The binder covered a stretch of strands and flanking loops on a DUF1905 domain-containing protein from Parasphingorhabdus, a surface where aromatic side chains lie among lysines and arginines. All structures were computed, and each effect on binding was a model's judgment of the interface, not a measurement.

Target sequence: MSNHAYMITNELWTWTSENRRGNYHFLSVPDDIEKEIRTHAAVRRLELGLPTKRGWGAVKVEATIGKTVWQTSMFPGIDENAYVLPVKASVRKAEGIVVGNKVSCKLELL

Starting 64-residue minibinder: DEEVYRKIGTRALFAYMDFLAKKYFGEPVDEEKMQQIKEMMKKNAENIEPYLDVIKDFLDDLKQ

In silico complex, binder last:
Amino acid sequence: MSNHAYMITNELWTWTSENRRGNYHFLSVPDDIEKEIRTHAAVRRLELGLPTKRGWGAVKVEATIGKTVWQTSMFPGIDENAYVLPVKASVRKAEGIVVGNKVSCKLELL
Amino acid sequence: DEEVYRKIGTRALFAYMDFLAKKYFGEPVDEEKMQQIKEMMKKNAENIEPYLDVIKDFLDDLKQ
């Protein structure tokens, strides 16, 4: 359970808010991987005796791109039908990745 | 309907981060709407915790 890792490989893309003050960078999480991670989280909650109440759907994960490891969350996209994983600037700089690159990312449930 | 509920959360997150960005750049914000979103997020406190890292990283990125 705690050692299960998921691998995604997708193009890094960017989204800018309507007022152009917010600029975000994302990797899309494939539907099957997203459902597996959410199922794992639900099973963990049941095993721990925790409520399985509805939430907004965000799932805390540890993400790894190349040699860089950081904690973040994946959450439902608005215009994208898939869950999205934000990739902050420090990670992009450390790994030399830009919009349009295919990026491999390991996700582990926290 | 669960998918609809989860997208409402994401919309609230982005709306809140958009207000934070406006404040960072010294732009006027609708304080009543900002407070309403903040209150909605606090009402779902166990759901907001996973978003705290996202908000922090967003603010850090603005400063670059």

The binder's first and third helices lay across target Tyr24 and Phe75, between the target loops bearing Arg21 and Trp56. Each variant was compared with the working design, the best so far, which was initially this starting sequence. All swaps refer to binder residues.

Asn47Thr+Leu62Glu altered the third helix, where Asn47 rested on target Gly55 and Trp56 and Leu62 grazed target Arg21. Assessed against the target, the variant showed a predicted loss in affinity. Glu62 hydrogen-bonded to target Tyr24, but Thr47 had no stable partner. Lost loop packing may have outweighed the new bond, though either swap could have been responsible.

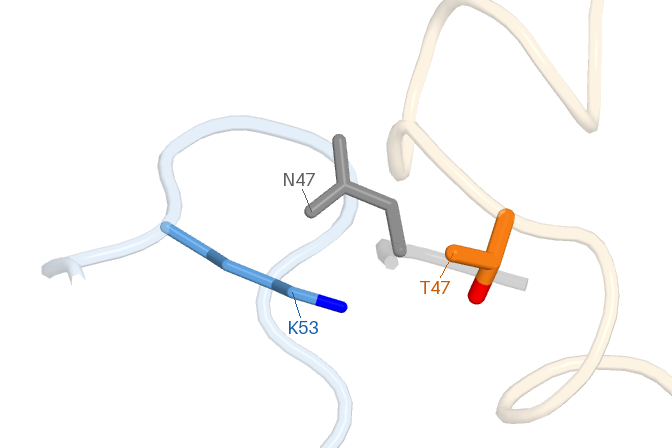
Asn47Thr near target Lys53, with the old binder overlaid on the new pose, the old side chain gray, the new one orange and the target blue. Here and below, any dashes link polar atoms that lie close in one sampled model; the text follows the consensus of the predictions, so the two can differ.

Tyr51Phe removed the hydroxyl from a third-helix ring lying against target Trp56, Ala58 and Phe75. Put simply, the binder was predicted to stick about as before, and the swap was not kept. Phe51 retained only the Trp56 contact, but the hydroxyl appeared dispensable.

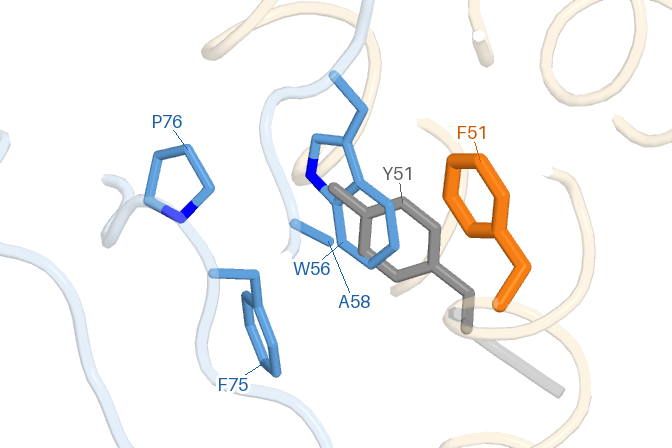
Tyr51Phe with target Trp56, Ala58, Phe75 and Pro76.

Asp18Tyr replaced a first-helix residue that hydrogen-bonded to target Ser17. Where this swap was made, predicted affinity fell sharply. The model could not place the binder reliably, leaving new contacts unknown. A bulky ring probably fitted poorly in a site occupied by a short polar group.

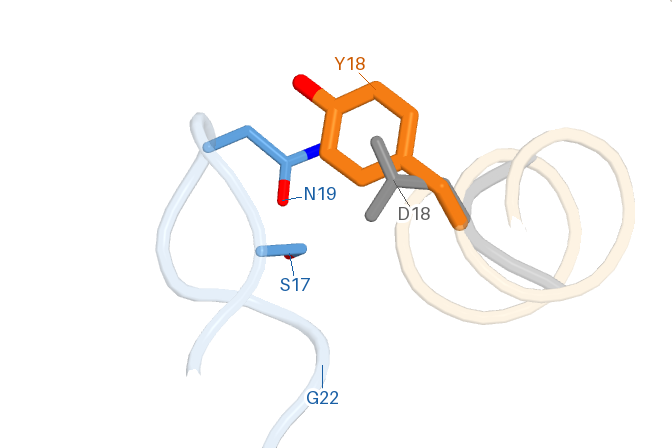
Asp18Tyr, overlaid on the earlier design's pose, with target Ser17, Asn19 and Gly22.

Tyr5His changed a first-helix residue nestled against target Arg54, Gly55 and Trp56. Per the model, it probably did not alter affinity, and Tyr5 stayed. Histidine still met Arg54 and Trp56, suggesting that a smaller ring sufficed.

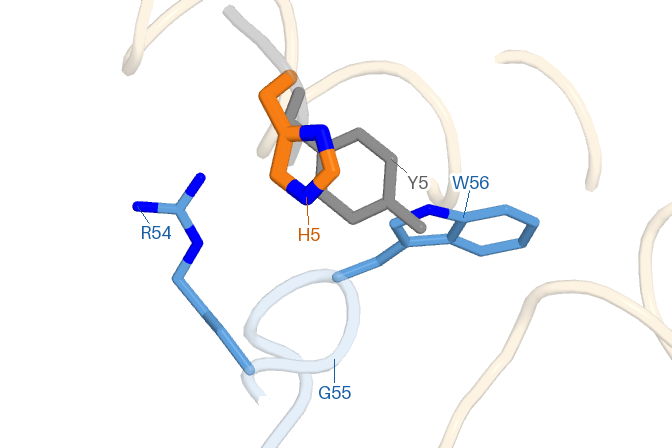
Tyr5His beside target Arg54, Gly55 and Trp56.

Phe14Tyr+Asp61Ser involved two helices. Phe14, in the first, sat among target Trp15, Tyr24, Phe26, Phe75 and Ile78; Asp61, in the third, touched target Lys88 and bonded to the Ala89 backbone. The computed result was essentially no change in affinity, and neither swap was adopted. The binder shifted, Tyr14 kept target Trp15, Phe26 and Ile78, and Ser61 only brushed target Asn23. New contacts from binder Thr10 and Leu13 to target Trp56 may have compensated.

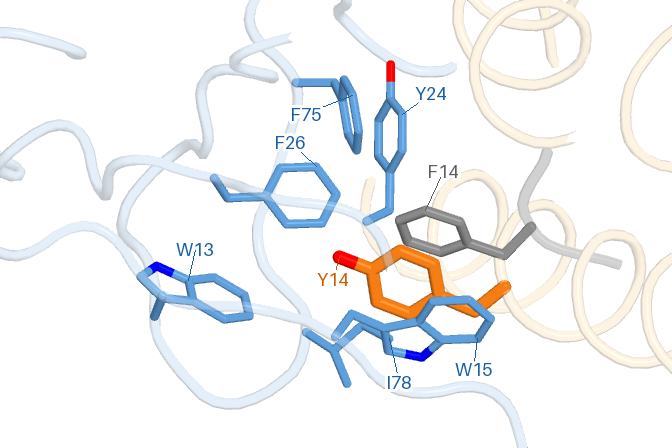
Phe14Tyr among target Trp15, Tyr24, Phe26, Phe75 and Ile78.

Glu2Gln+Leu62Asn changed residues near the binder's two ends that lightly touched target Arg54 and Arg21, respectively. In short, the binder was predicted to stick far less tightly. Gln2 had no lasting contact and Asn62 still skimmed Arg21, so the contacts did not explain a drop this large.

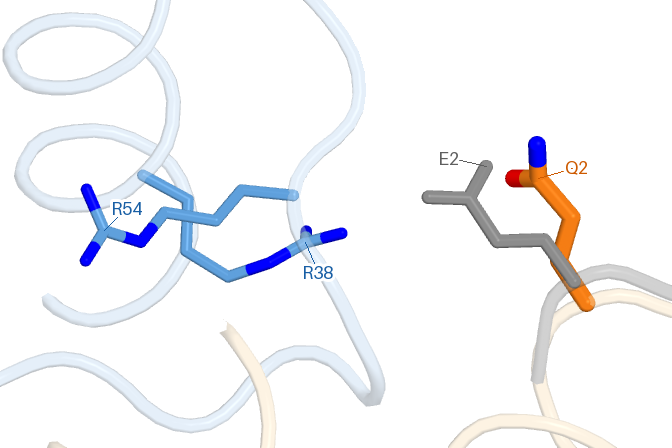
Glu2Gln with target Arg38 and Arg54.

Glu27Gly+Asn44Gln altered two binder loops, where Glu27 formed a salt bridge with target Arg21 and Asn44 leaned on target Trp56. With both swaps made, modelled affinity dropped steeply. No dependable binding arrangement emerged. Glycine cannot form the salt bridge and may have loosened its loop, but the longer glutamine could also have contributed.

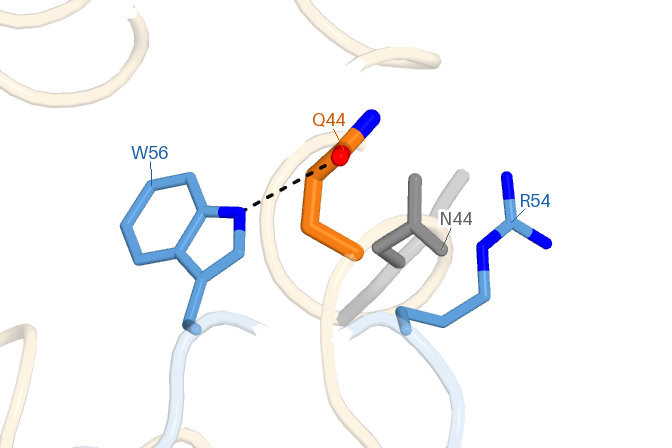
Asn44Gln with target Arg54 and Trp56.

Lys7Gln+Asp18His lay in the first helix. Lys7 made glancing contact with target Pro76, Gly77, Ile78 and Asn81, while Asp18 bonded to target Ser17. Per the model, the pair probably lowered affinity greatly. The binder's placement was again uncertain. As with tyrosine, a ring at position 18 may have been hard to accommodate, although the loss of Lys7 confounded that reading.

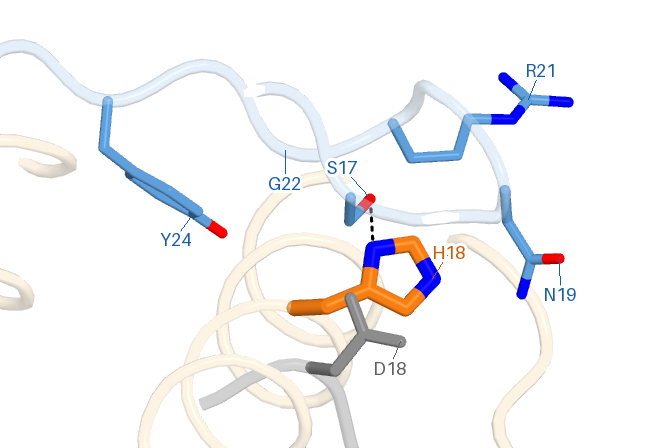
Asp18His with target Ser17, Asn19, Arg21, Gly22 and Tyr24.

Ala21Ser added a hydroxyl to a first-helix residue resting on target Arg21. The variant showed a large predicted gain in affinity and became the working design. Ser21 hydrogen-bonded to target Ser17, Asn19 and the Gly22 backbone, while binder Asp18 gained a bond to the target Glu18 backbone. Serine was probably small enough to fit against this loop while satisfying polar groups that a methyl could not.

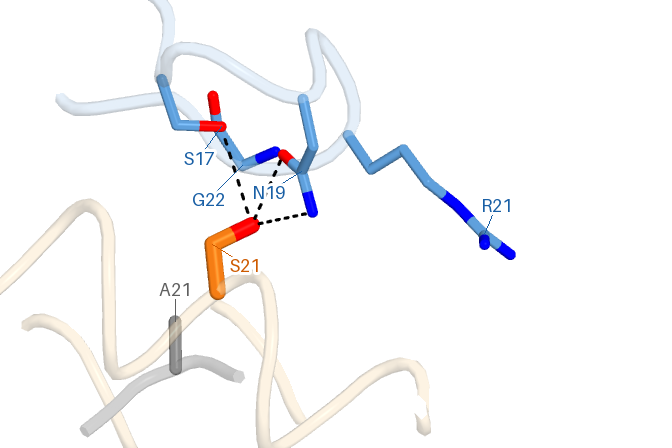
Ala21Ser with target Ser17, Asn19, Arg21 and Gly22.

Ile8Trp enlarged a first-helix side chain touching target Trp56. Put simply, the binder was expected to stick less tightly. Trp8 met the same partner and found no other, so its bulk may have disturbed the fit without adding useful contact.

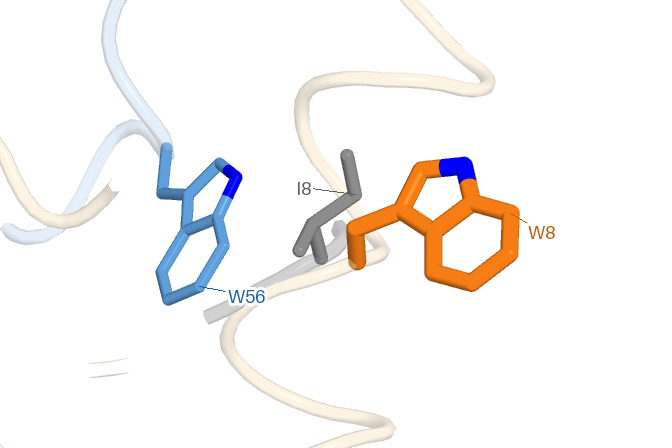
Ile8Trp beside target Trp56.

Leu13Ala+Tyr51Phe shortened a first-helix residue that scarcely reached target Phe75 and revisited the ring lying on target Trp56, Ala58 and Phe75. Where both swaps were made, predicted affinity climbed, and they joined Ser21 in the working design. Ala13 made no consistent contact, Phe51 lay on target Ala58 and Phe75, and binder Thr10 regained Phe75. Trimming both side chains may have let the helices settle better. Tyr51Phe alone had been neutral, but before Ser21 was present, so the gain could not be assigned to either swap.

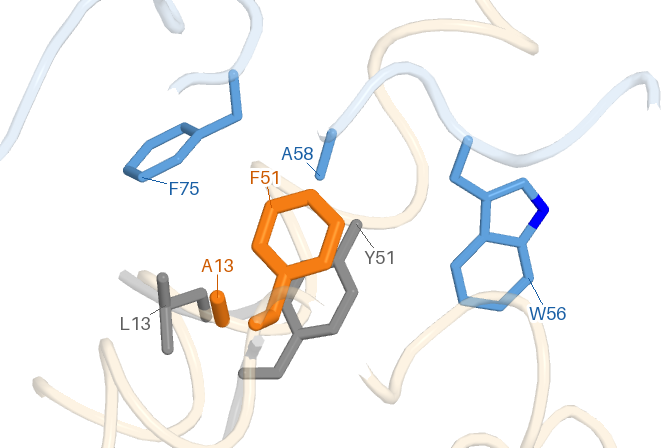
Leu13Ala+Tyr51Phe with target Trp56, Ala58 and Phe75.

Glu49Trp+Phe51Met replaced two third-helix residues, one salt-bridged to target Lys60 and the other seated on target Ala58 and Phe75. According to the model, this probably reduced affinity severely. Trp49 hardly reached Lys60, and Met51 lay against target Trp56 instead. Losing both a charge pair and aromatic packing was a plausible cause, with their shares unresolved.

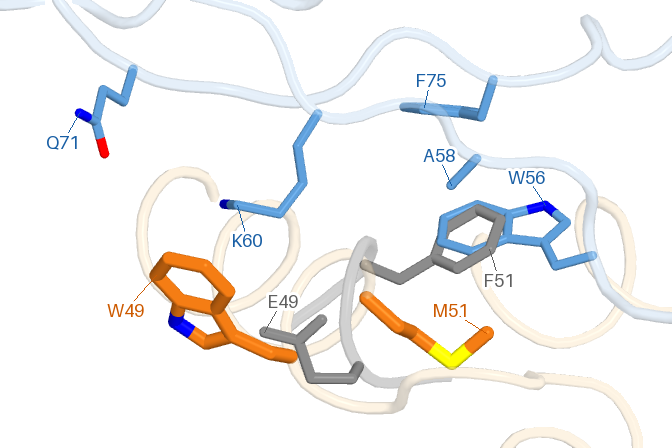
Glu49Trp+Phe51Met with target Trp56, Ala58, Lys60, Gln71 and Phe75.

Asp57Leu exchanged a third-helix carboxylate, salt-bridged to target Lys88, for a nonpolar group. The computed outcome was a large loss in affinity. The binder moved, and Leu57 touched target Tyr24, Pro86 and Lys88. Broader nonpolar contact apparently could not replace the charge pairing.

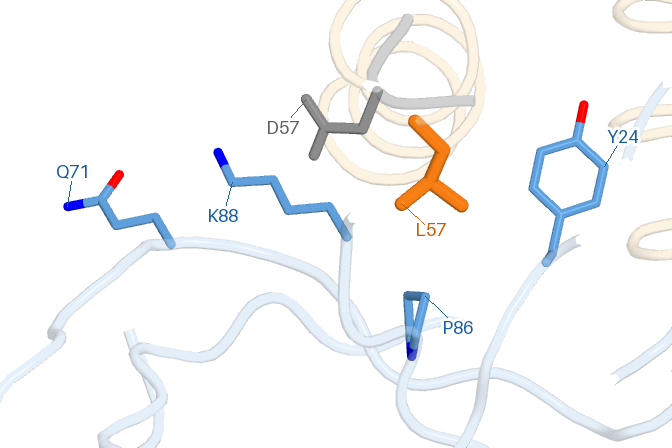
Asp57Leu with target Tyr24, Gln71, Pro86 and Lys88.

Gln64Met changed the binder's C-terminal residue, which loosely approached target Ala89, Ser90 and Lys93. In plain terms, the binder was predicted to hold less tightly. Met64 settled against Ala89 and Lys93, while distant binder Lys7 lost backbone bonds that it had by then formed with target Gly77 and Ile78. The local contacts offered no clear explanation.

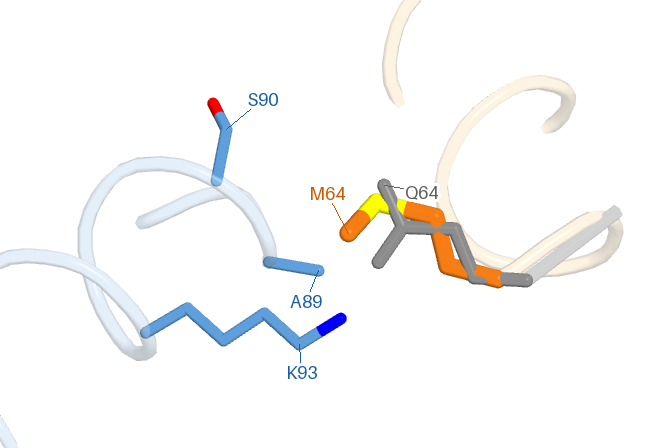
Gln64Met with target Ala89, Ser90 and Lys93.

Phe25Gln replaced a first-helix ring lying against target Arg21. With this swap, expected affinity fell a long way. Gln25 hydrogen-bonded to Arg21, but the binder was displaced and its Lys7 lost bonds to the target backbone. A flat aromatic face probably supported the arginine better than a flexible amide did.

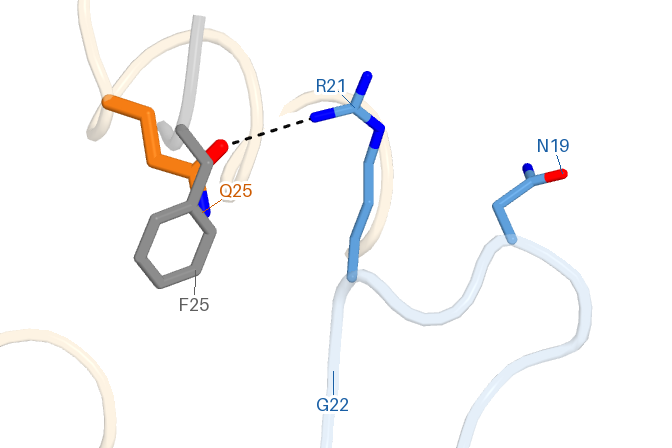
Phe25Gln with target Asn19, Arg21 and Gly22.

Asn47Gln+Phe58Tyr altered the third helix, where Asn47 touched target Trp56 and Phe58 fitted against target Trp15, Gly22, Asn23 and Tyr24. Per the model, the pair probably lowered affinity. Gln47 added a bond to the Trp56 backbone, whereas Tyr58 lost Gly22 and Asn23. The hydroxyl may have crowded that site, although both variants that changed Asn47 fared worse, leaving either swap suspect.

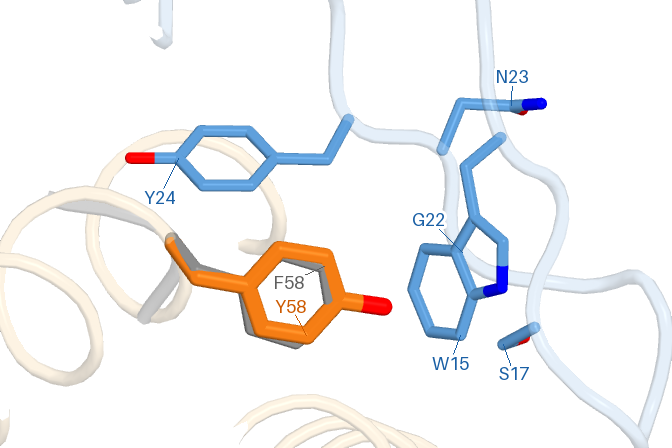
Phe58Tyr with target Trp15, Ser17, Gly22, Asn23 and Tyr24.

Tyr5Lys introduced a positive charge where the ring now lay on target Arg54 and Trp56. Evaluated against the target, the variant gave a predicted loss in affinity. Lys5 touched only target Gly55, and binder Lys7 lost its bonds to the target backbone. Repulsion from target Lys53 and Arg54 was a possible reason.

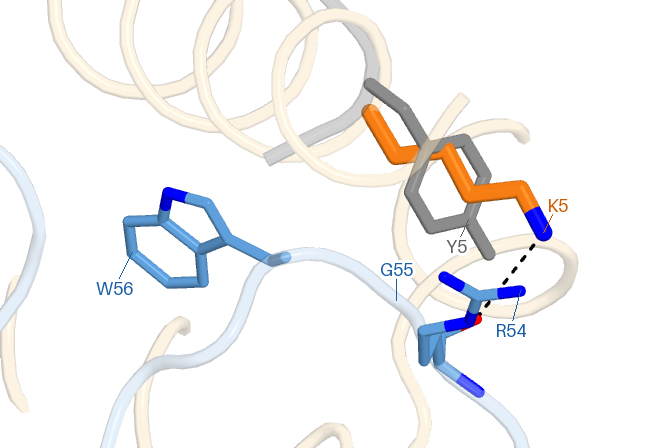
Tyr5Lys beside target Arg54, Gly55 and Trp56.

Tyr5Glu put a negative charge in place of the same ring on target Arg54 and Trp56. Put simply, the binder was predicted to stick much as before, and Tyr5 was retained. Glu5 only grazed Trp56, while binder Glu2 switched its salt bridge from target Arg54 to Lys53. Together with the histidine and lysine variants, this suggested that avoiding positive charge here mattered more than keeping a ring.

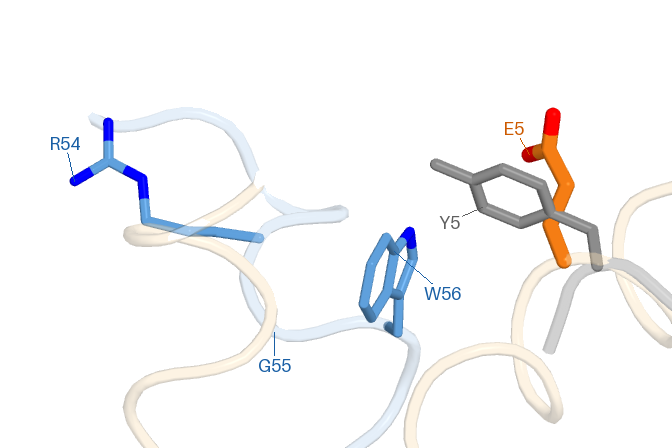
Tyr5Glu beside target Arg54, Gly55 and Trp56.

The best design overall was Leu13Ala+Ala21Ser+Tyr51Phe. Its interface was modelled with confidence, and its predicted binding was far better than that of the start.

Final sequence: DEEVYRKIGTRAAFAYMDFLSKKYFGEPVDEEKMQQIKEMMKKNAENIEPFLDVIKDFLDDLKQ

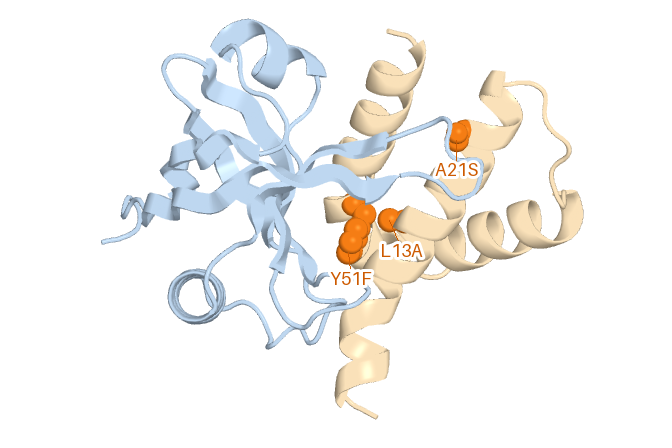
The whole final complex, with the target pale blue, the binder pale orange and the side chains changed by Leu13Ala+Ala21Ser+Tyr51Phe as orange spheres.

The predictions favored small polar side chains against the target loop from Ser17 to Gly22, above all binder Ser21, with Asp18 beside it. They also favored acidic partners for the target's basic residues. Binder Asp57 with target Lys88 was the clearest case, while the pairings of binder Glu27 with target Arg21 and binder Glu49 with target Lys60 were tested only in double swaps. An aromatic face was preferred at binder position 25, against target Arg21. Binder Phe14, Phe51, Val54 and Phe58 covered the aromatic strand surface, with Phe51 favored in combination with a small Ala13.

The predictions disfavored rings at binder position 18, tryptophan at 8, lysine at 5 and methionine at 64, and gave less direct grounds for caution in replacing Asn47 or Leu62. They also argued against trading away a well-matched interaction for a new contact, whether a salt bridge for nonpolar packing at position 57 or aromatic packing for a hydrogen bond at position 25.